How does a small protein get a grip on a surface where oily side chains lie right beside charged ones? The site here, on a response regulator receiver protein from Cytophagales, offers leucine, isoleucine and aromatic rings among aspartates and a lysine. A binder has to cover the nonpolar patches without depriving the polar groups of water or a partner.

The target sequence: MATPSLNTPQSLATFVCLVDDTADYRSLVELIFKGYLPGCSLRSFENGQAFLNTLQQLSEKPNLVLLDQHMPGLSGYQTLVALKQQAQYRFIPIVMMSADASHSEISSFYGAGAATFLPKPMDFNTLTETLLTACQYASKLA

The starting minibinder, 86 residues long: SKLARGKALVARAVEEGTEEARREAREYLSKNPKVGYQIRLLQSFDDAEEDAALDVLVRIGKNSKNPELKQAAQEFAELIEERRAQ

Predicted complex (target, then binder):
Amino acid sequence: MATPSLNTPQSLATFVCLVDDTADYRSLVELIFKGYLPGCSLRSFENGQAFLNTLQQLSEKPNLVLLDQHMPGLSGYQTLVALKQQAQYRFIPIVMMSADASHSEISSFYGAGAATFLPKPMDFNTLTETLLTACQYASKLA
Amino acid sequence: SKLARGKALVARAVEEGTEEARREAREYLSKNPKVGYQIRLLQSFDDAEEDAALDVLVRIGKNSKNPELKQAAQEFAELIEERRAQ
Repeated sequence: MATPSLNTPQSLATFVCLVDDTADYRSLVELIFKGYLPGCSLRSFENGQAFLNTLQQLSEKPNLVLLDQHMPGLSGYQTLVALKQQAQYRFIPIVMMSADASHSEISSFYGAGAATFLPKPMDFNTLTETLLTACQYASKLA
Repeated sequence: SKLARGKALVARAVEEGTEEARREAREYLSKNPKVGYQIRLLQSFDDAEEDAALDVLVRIGKNSKNPELKQAAQEFAELIEERRAQ
């Protein structure tokens, strides 16, 4: 009988940031993290500039960033370039996400230092499996 | 049902604590990933959090302009509702 511990220490949780301008998408991903991914914590941002500003004030850097390409103002690509130009953030793995990237766009993401590219998901199961894989990947790097 | 069997295997693995029971549960859930998602969801939300999550998912499923988000939210809501009906 009895589960040994009901607590997962938050200081040991793998920390993931999501940067995406679509509120419904952020809400869905937050619920998936809460419902399925208790070993990972998520913090979401509505745009690249909000993310970059907050990142300067965080005591712990994220283990992984999920970065949407198509955002108003500072695009995902521009945010990626800005992160990779700063020595303190250059090694944070960045996963670029887009619904419709061309081969040349994907190539430019890798050229700018993205860890990989993922198409934005088409269904709940694919999204959940993608996020689980990302969380597991980030956990191994931590 | 597949969910009922998955619940029973997980319950046995917890109750007995043997590696054999845990292996059987893991093998079943790897072959039936939707069942795994439903079981993990039960363990992660309390009732109030689940109600709040359903409200959000129903709203996205009705109102989102993005058909893929609509469908994903509807599928998530259905998983929660199916579990409650069991």

The structures and binding effects that follow are computed, and however believable, none has been measured. Each mutant is built on the working design, the best one so far, and compared with it.

We begin with L79A, which trims a leucine in binder helix 5 that rests against the target's F124. Here's what the replacement is predicted to do: it lowers affinity. The alanine no longer reaches F124 and only grazes target Y36, so the loss probably reflects uncovered nonpolar surface. Leucine stays.

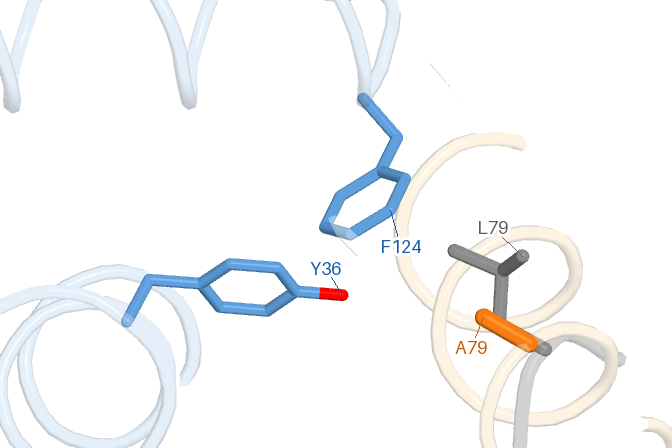
L79A near target Y36 and F124, with the old side chain gray, the new one orange and target residues blue. Throughout, dashed lines are the polar contacts of just the one model drawn; the text counts only contacts that most of the models share.

Binder E49, in helix 4, forms a salt bridge with target K34. In the event of E49D, predicted affinity drops sharply. The aspartate still pairs with the lysine and lies against it, so the contacts don't explain so large a loss. Perhaps the shorter side chain makes the bridge at a cost in geometry.

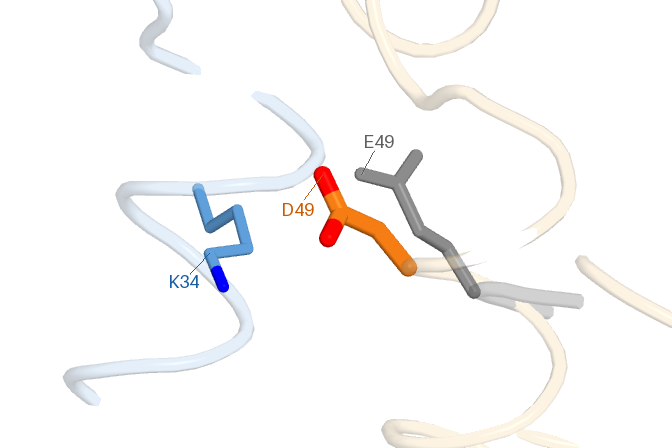
E49D beside target K34.

F76L changes the helix 5 ring that nestles among target L31, I32, Y36 and F124. Taken alone, this mutant is expected to bind far less tightly than the working design. No reliable bound arrangement emerges. Leucine is hydrophobic too, but it probably cannot fill the space that a broad, flat ring does.

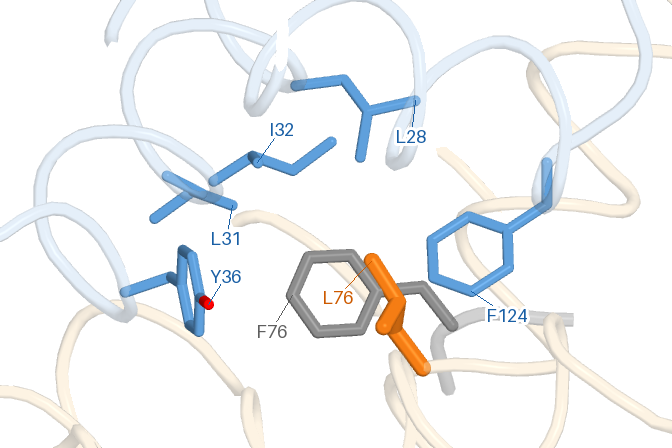
F76L among target L28, L31, I32, Y36 and F124.

I60L moves a branch in a helix 4 side chain that touches target D24. Its computed effect is to lower affinity. Leucine touches the same aspartate, leaving the cause unclear, though isomers can differ in how snugly they fit.

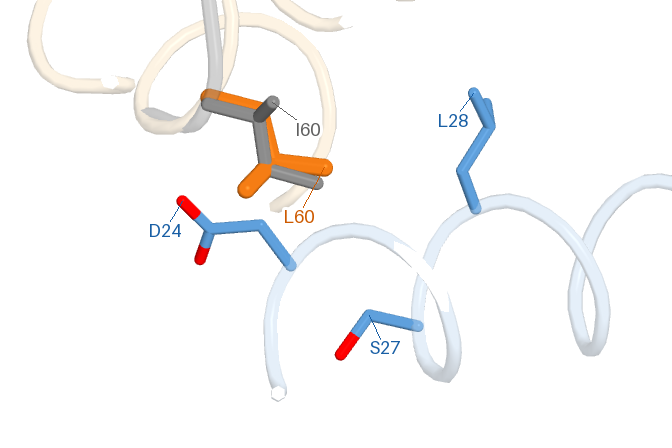
I60L near target D24, S27 and L28.

E49F puts an aromatic ring in place of the binder's partner for target K34. With this replacement, predicted affinity falls steeply. The complex cannot be modelled with confidence, but phenylalanine clearly has no charge to offer the lysine.

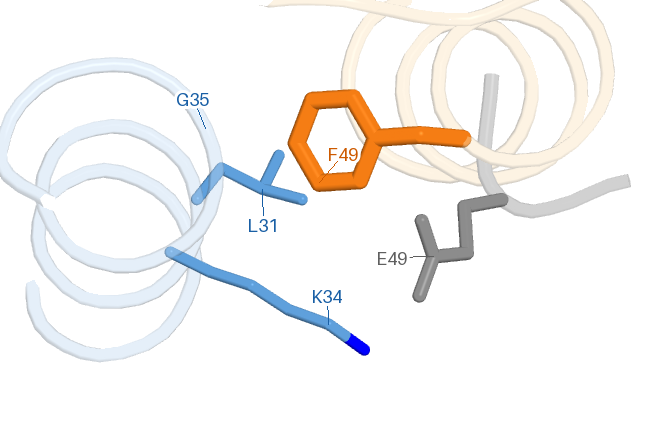
E49F near target L31, K34 and G35.

Binder F45, in the loop between helices 3 and 4, lies over target K34 and G35. The F45E mutant may well bind far more weakly, by prediction. Its placement is uncertain. An acid near a lysine sounds attractive, but glycine leaves the target backbone exposed, and a flat ring probably covers that better than a carboxylate.

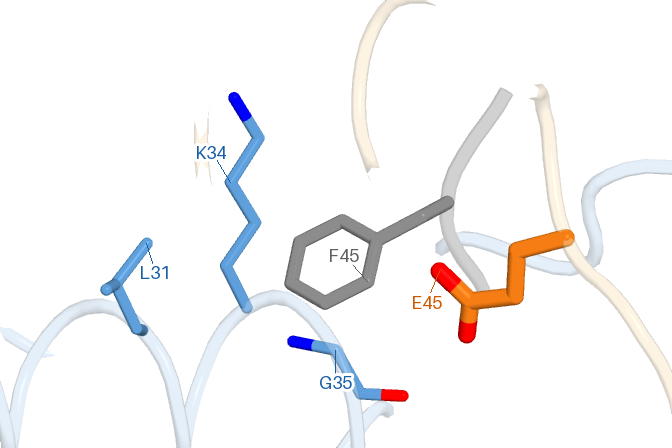
F45E near target L31, K34 and G35.

The next mutant combines S44T and F76Q. Binder S44, in helix 3, sits against target G35 and hydrogen-bonds to its backbone, while F76 occupies the hydrophobic cluster. Here's what the pair does in the model: it greatly lowers affinity. No dependable pose results. A polar amide among oily residues is a likely cause, but the threonine's share cannot be separated out.

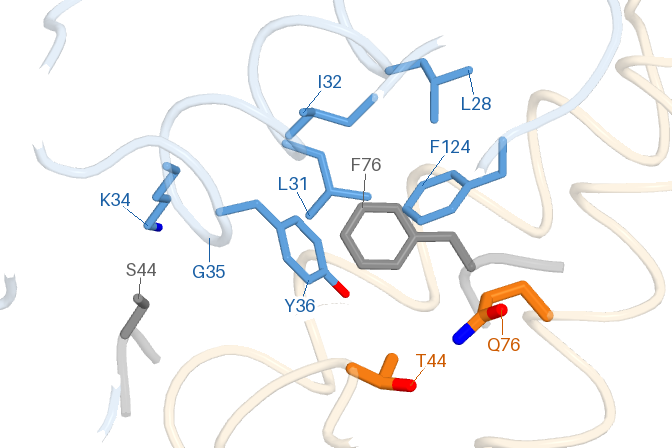
S44T and F76Q with target L28, L31, I32, K34, G35, Y36 and F124.

E49V swaps the glutamate that pairs with target K34 for a small, branched hydrocarbon. In that event, affinity is expected to decrease greatly. The binder again finds no convincing placement. Together with the aspartate and phenylalanine results, this suggests that the position needs both charge and reach.

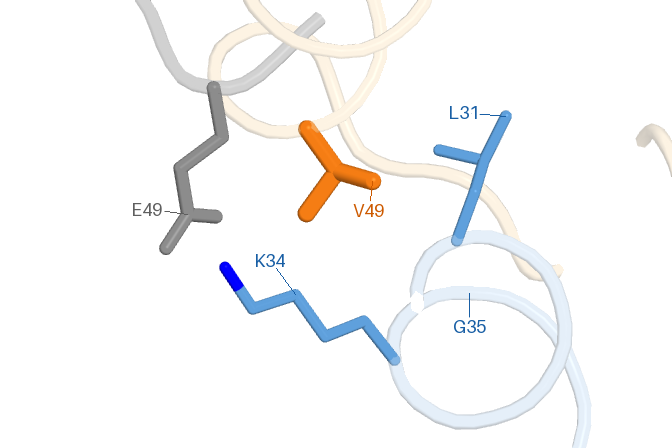
E49V near target L31, K34 and G35.

R40Q removes a positive charge from binder helix 3, where the arginine leans on target Y36. On its own, this mutant is predicted to bind more tightly. Glutamine leans on the same tyrosine, so the contacts give no clear reason, though a shorter, neutral, still polar side chain may be easier to accommodate. R40Q enters the working design.

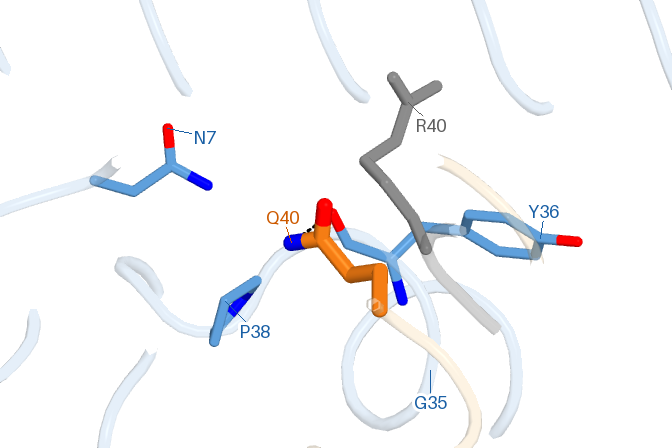
R40Q near target N7, G35, Y36 and P38.

Y37R and L69I come together. In the working design, Y37 of helix 3 touches target Y36, and L69 of helix 5 touches target Y25. Their joint effect is to raise computed affinity. R37 keeps its contact and adds a backbone hydrogen bond with Y36, I69 meets both D24 and Y25, and binder S64 gains a hydrogen bond to target D24. The fit may improve in both places, but neither replacement can be credited alone. Both are carried forward.

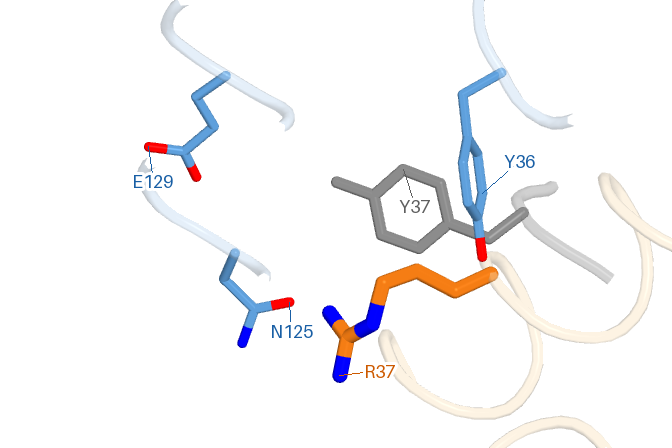
Y37R near target Y36, N125 and E129.

Now E68Q accompanies F76L, altering the helix 5 glutamate that touches target M122 along with the ring in the hydrophobic cluster. With both in place, predicted affinity decreases sharply. Q68 touches target P121 and M122, but L76 keeps only Y36 and F124, letting go of L31 and I32. Hydrogen bonds from binder R37 and E75 also vanish. Since F76L was costly by itself, it is the likelier cause.

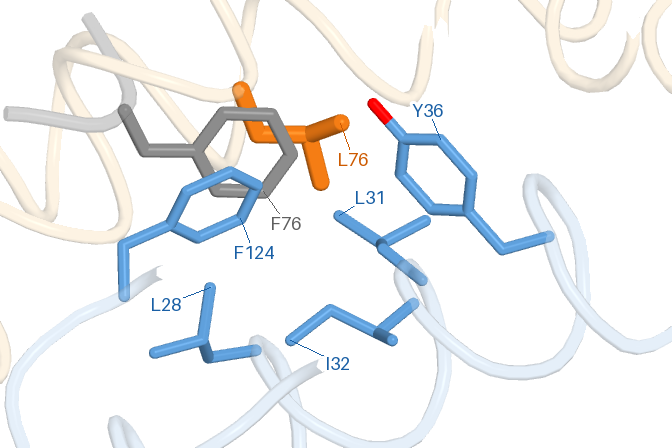
F76L with target L28, L31, I32, Y36 and F124.

Binder E75, in helix 5, rests on target F124 and hydrogen-bonds to its backbone, but also sits near the like charge of target D123. Taken alone, E75L is expected to bind less tightly. Leucine removes the repulsion and still touches F124, and binder F45 picks up target L31. However, the bond to F124 is gone, as is one that binder Q40 has been making to the backbone of target Y36. Those bonds seem to be worth more than the relief.

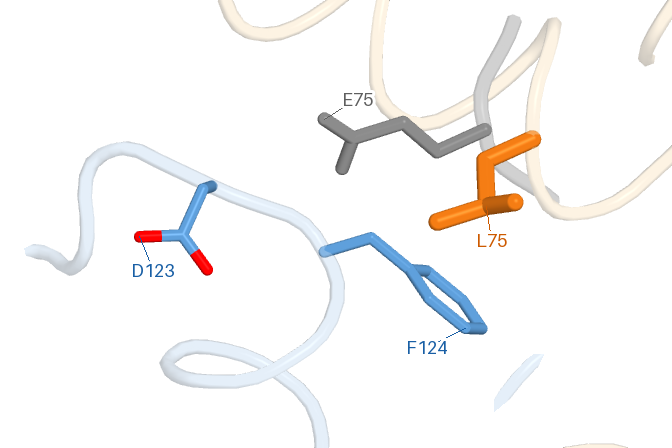
E75L beside target D123 and F124.

V35T and G36A alter neighbors in binder helix 3, neither of which is in steady contact with the target. Here's their predicted effect: they lower affinity. T35 still makes no lasting contact, A36 touches target M1, and binder R37 loses its backbone hydrogen bond with target Y36. One or both replacements may nudge the helix, and the working design stays as it is.

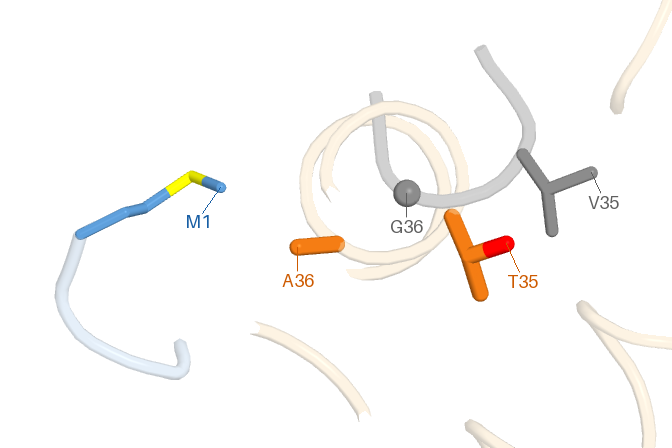
V35T and G36A with target M1.

F45Y adds a hydroxyl to the binder ring lying over target K34 and G35. In the event of this replacement, modelled affinity increases. Tyrosine keeps that cover and hydrogen-bonds to the backbone of target L31, probably succeeding where glutamate did not because it adds polarity without giving up the ring. Farther away, V10, A13 and V14 of binder helix 1 now meet target L6. Y45 joins the working design.

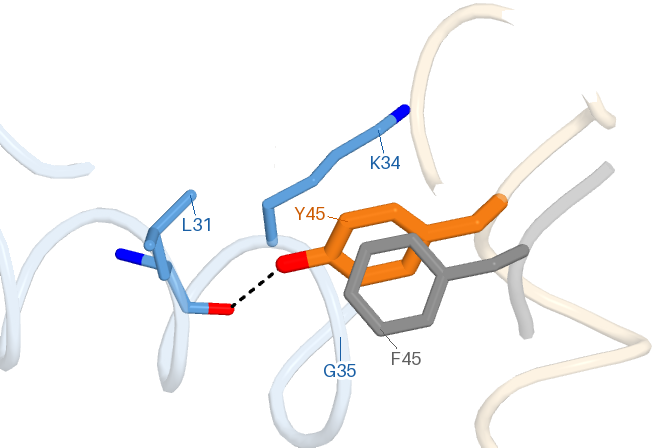
F45Y near target L31, K34 and G35.

Q40I is paired with F76L. By now binder Q40 touches target A2, T3, P4 and Y36 and hydrogen-bonds to the backbones of T3 and Y36, while F76 still fills its cluster. This mutant is predicted to bind far less tightly. No trustworthy pose is found. Isoleucine's side chain cannot hydrogen-bond, but F76L is damaging enough alone that Q40I cannot be judged here.

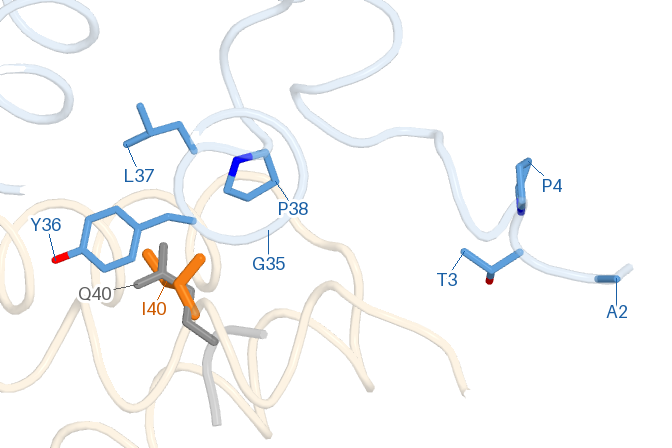
Q40I near target A2, T3, P4, G35, Y36, L37 and P38.

Q40Y changes only that glutamine, which links the target's N-terminal tail with its Y36. In the model, it greatly lowers affinity. The tyrosine merely brushes target P4 and G35. Binder R37 gains a salt bridge with target E129, but binder A13 and V14 lose target L6, and binder R22 loses a hydrogen bond to target N7. A compact amide apparently fits this spot better than either a bulky ring or the original arginine.

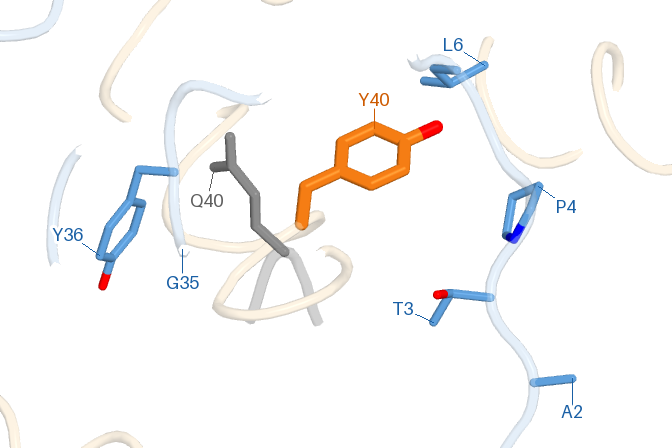
Q40Y near target A2, T3, P4, L6, G35 and Y36.

V10I enlarges a valine in binder helix 1 that touches target L6. With this replacement, affinity is expected to decrease. Isoleucine makes no steady contact, and binder A13, V14 and R22 also part from L6. The extra carbon may crowd the spot where the tail settles.

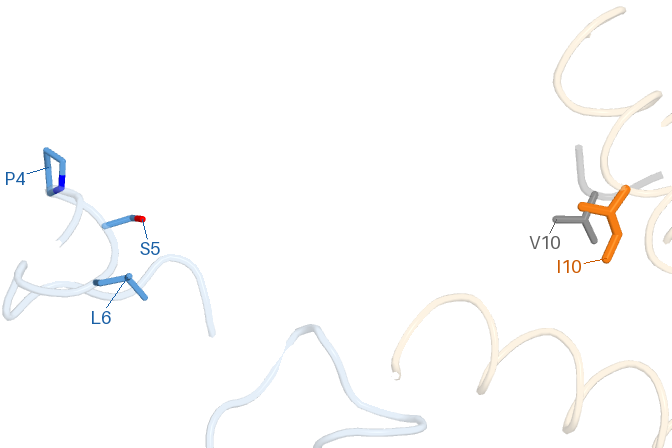
V10I near target P4, S5 and L6.

G36K and E49Y replace a binder glycine that grazes target P4 and the glutamate that pairs with target K34. Together they may well leave predicted binding far weaker. Binder K36 forms a salt bridge with target E129, and binder R37 gains contacts with target F124, N125 and T128. But Y49 only lies against K34, and helix 1 releases target L6. The lost K34 bridge fits the earlier results at position 49, though the lysine may also contribute.

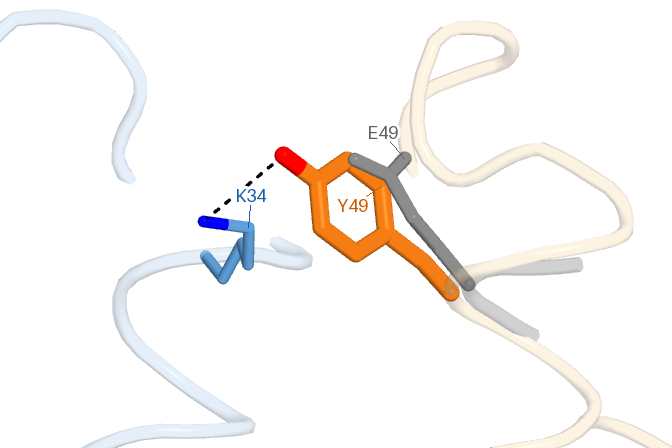
E49Y beside target K34.

F76Y adds a hydroxyl to the binder ring among target L31, I32, Y36 and F124. Here's what it is computed to do: it sharply lowers affinity. The ring keeps all those neighbors and hydrogen-bonds to the backbone of L31, yet binder V10, A13 and V14 lose target L6. The local contacts don't explain the loss. Possibly burying a hydroxyl here costs more than its bond repays, or shifts the binder.

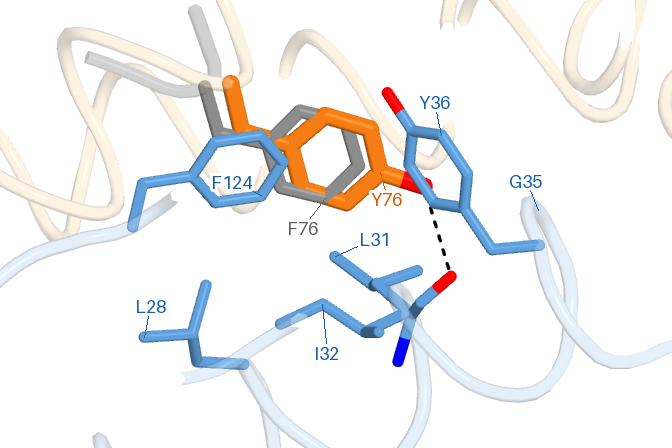
F76Y among target L28, L31, I32, G35, Y36 and F124.

The best design overall carries Y37R, R40Q, F45Y and L69I. Its interface is modelled with confidence, and it is predicted to bind far more tightly than the starting design.

Its sequence: SKLARGKALVARAVEEGTEEARREAREYLSKNPKVGRQIQLLQSYDDAEEDAALDVLVRIGKNSKNPEIKQAAQEFAELIEERRAQ

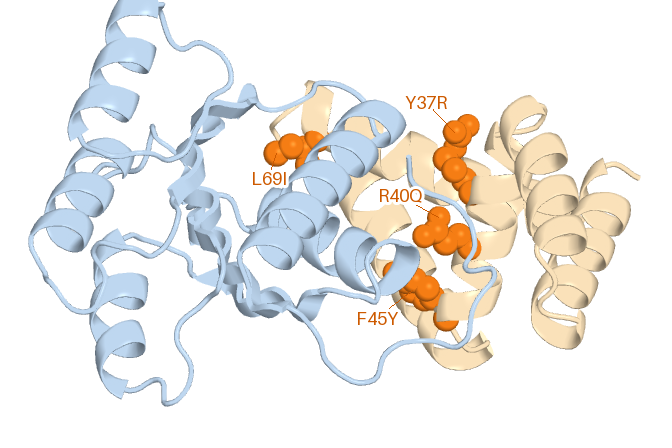
The whole final complex, with the target pale blue, the binder pale orange and side chains that differ from the start as orange spheres.

The predictions favor a hydrophobic center with closely matched polar groups around it. At the center, binder position 76 wants phenylalanine against target L31, I32, Y36 and F124, supported by leucine at 79 and, toward target D24, isoleucine at 60. At the edge, they favor glutamate at 49 for target K34 and glutamate at 75 for the backbone of target F124. Tyrosine at 45 covers target K34 and G35 while bonding to the backbone of L31, and glutamine at 40 bonds to the backbones of target T3 and Y36. Arginine at 37 and isoleucine at 69 are favored as a pair. The better models also draw in the target's N-terminal tail, with its L6 against binder helix 1, where valine is preferred to isoleucine at 10.

The predictions argue against shrinking the central ring or making it polar, shortening or neutralizing the acid at 49, trading the ring at 45 for an acid, and putting a bulky ring at 40. They also caution against trusting a new bond for its own sake: the same added hydroxyl is favored at 45 and strongly disfavored at 76.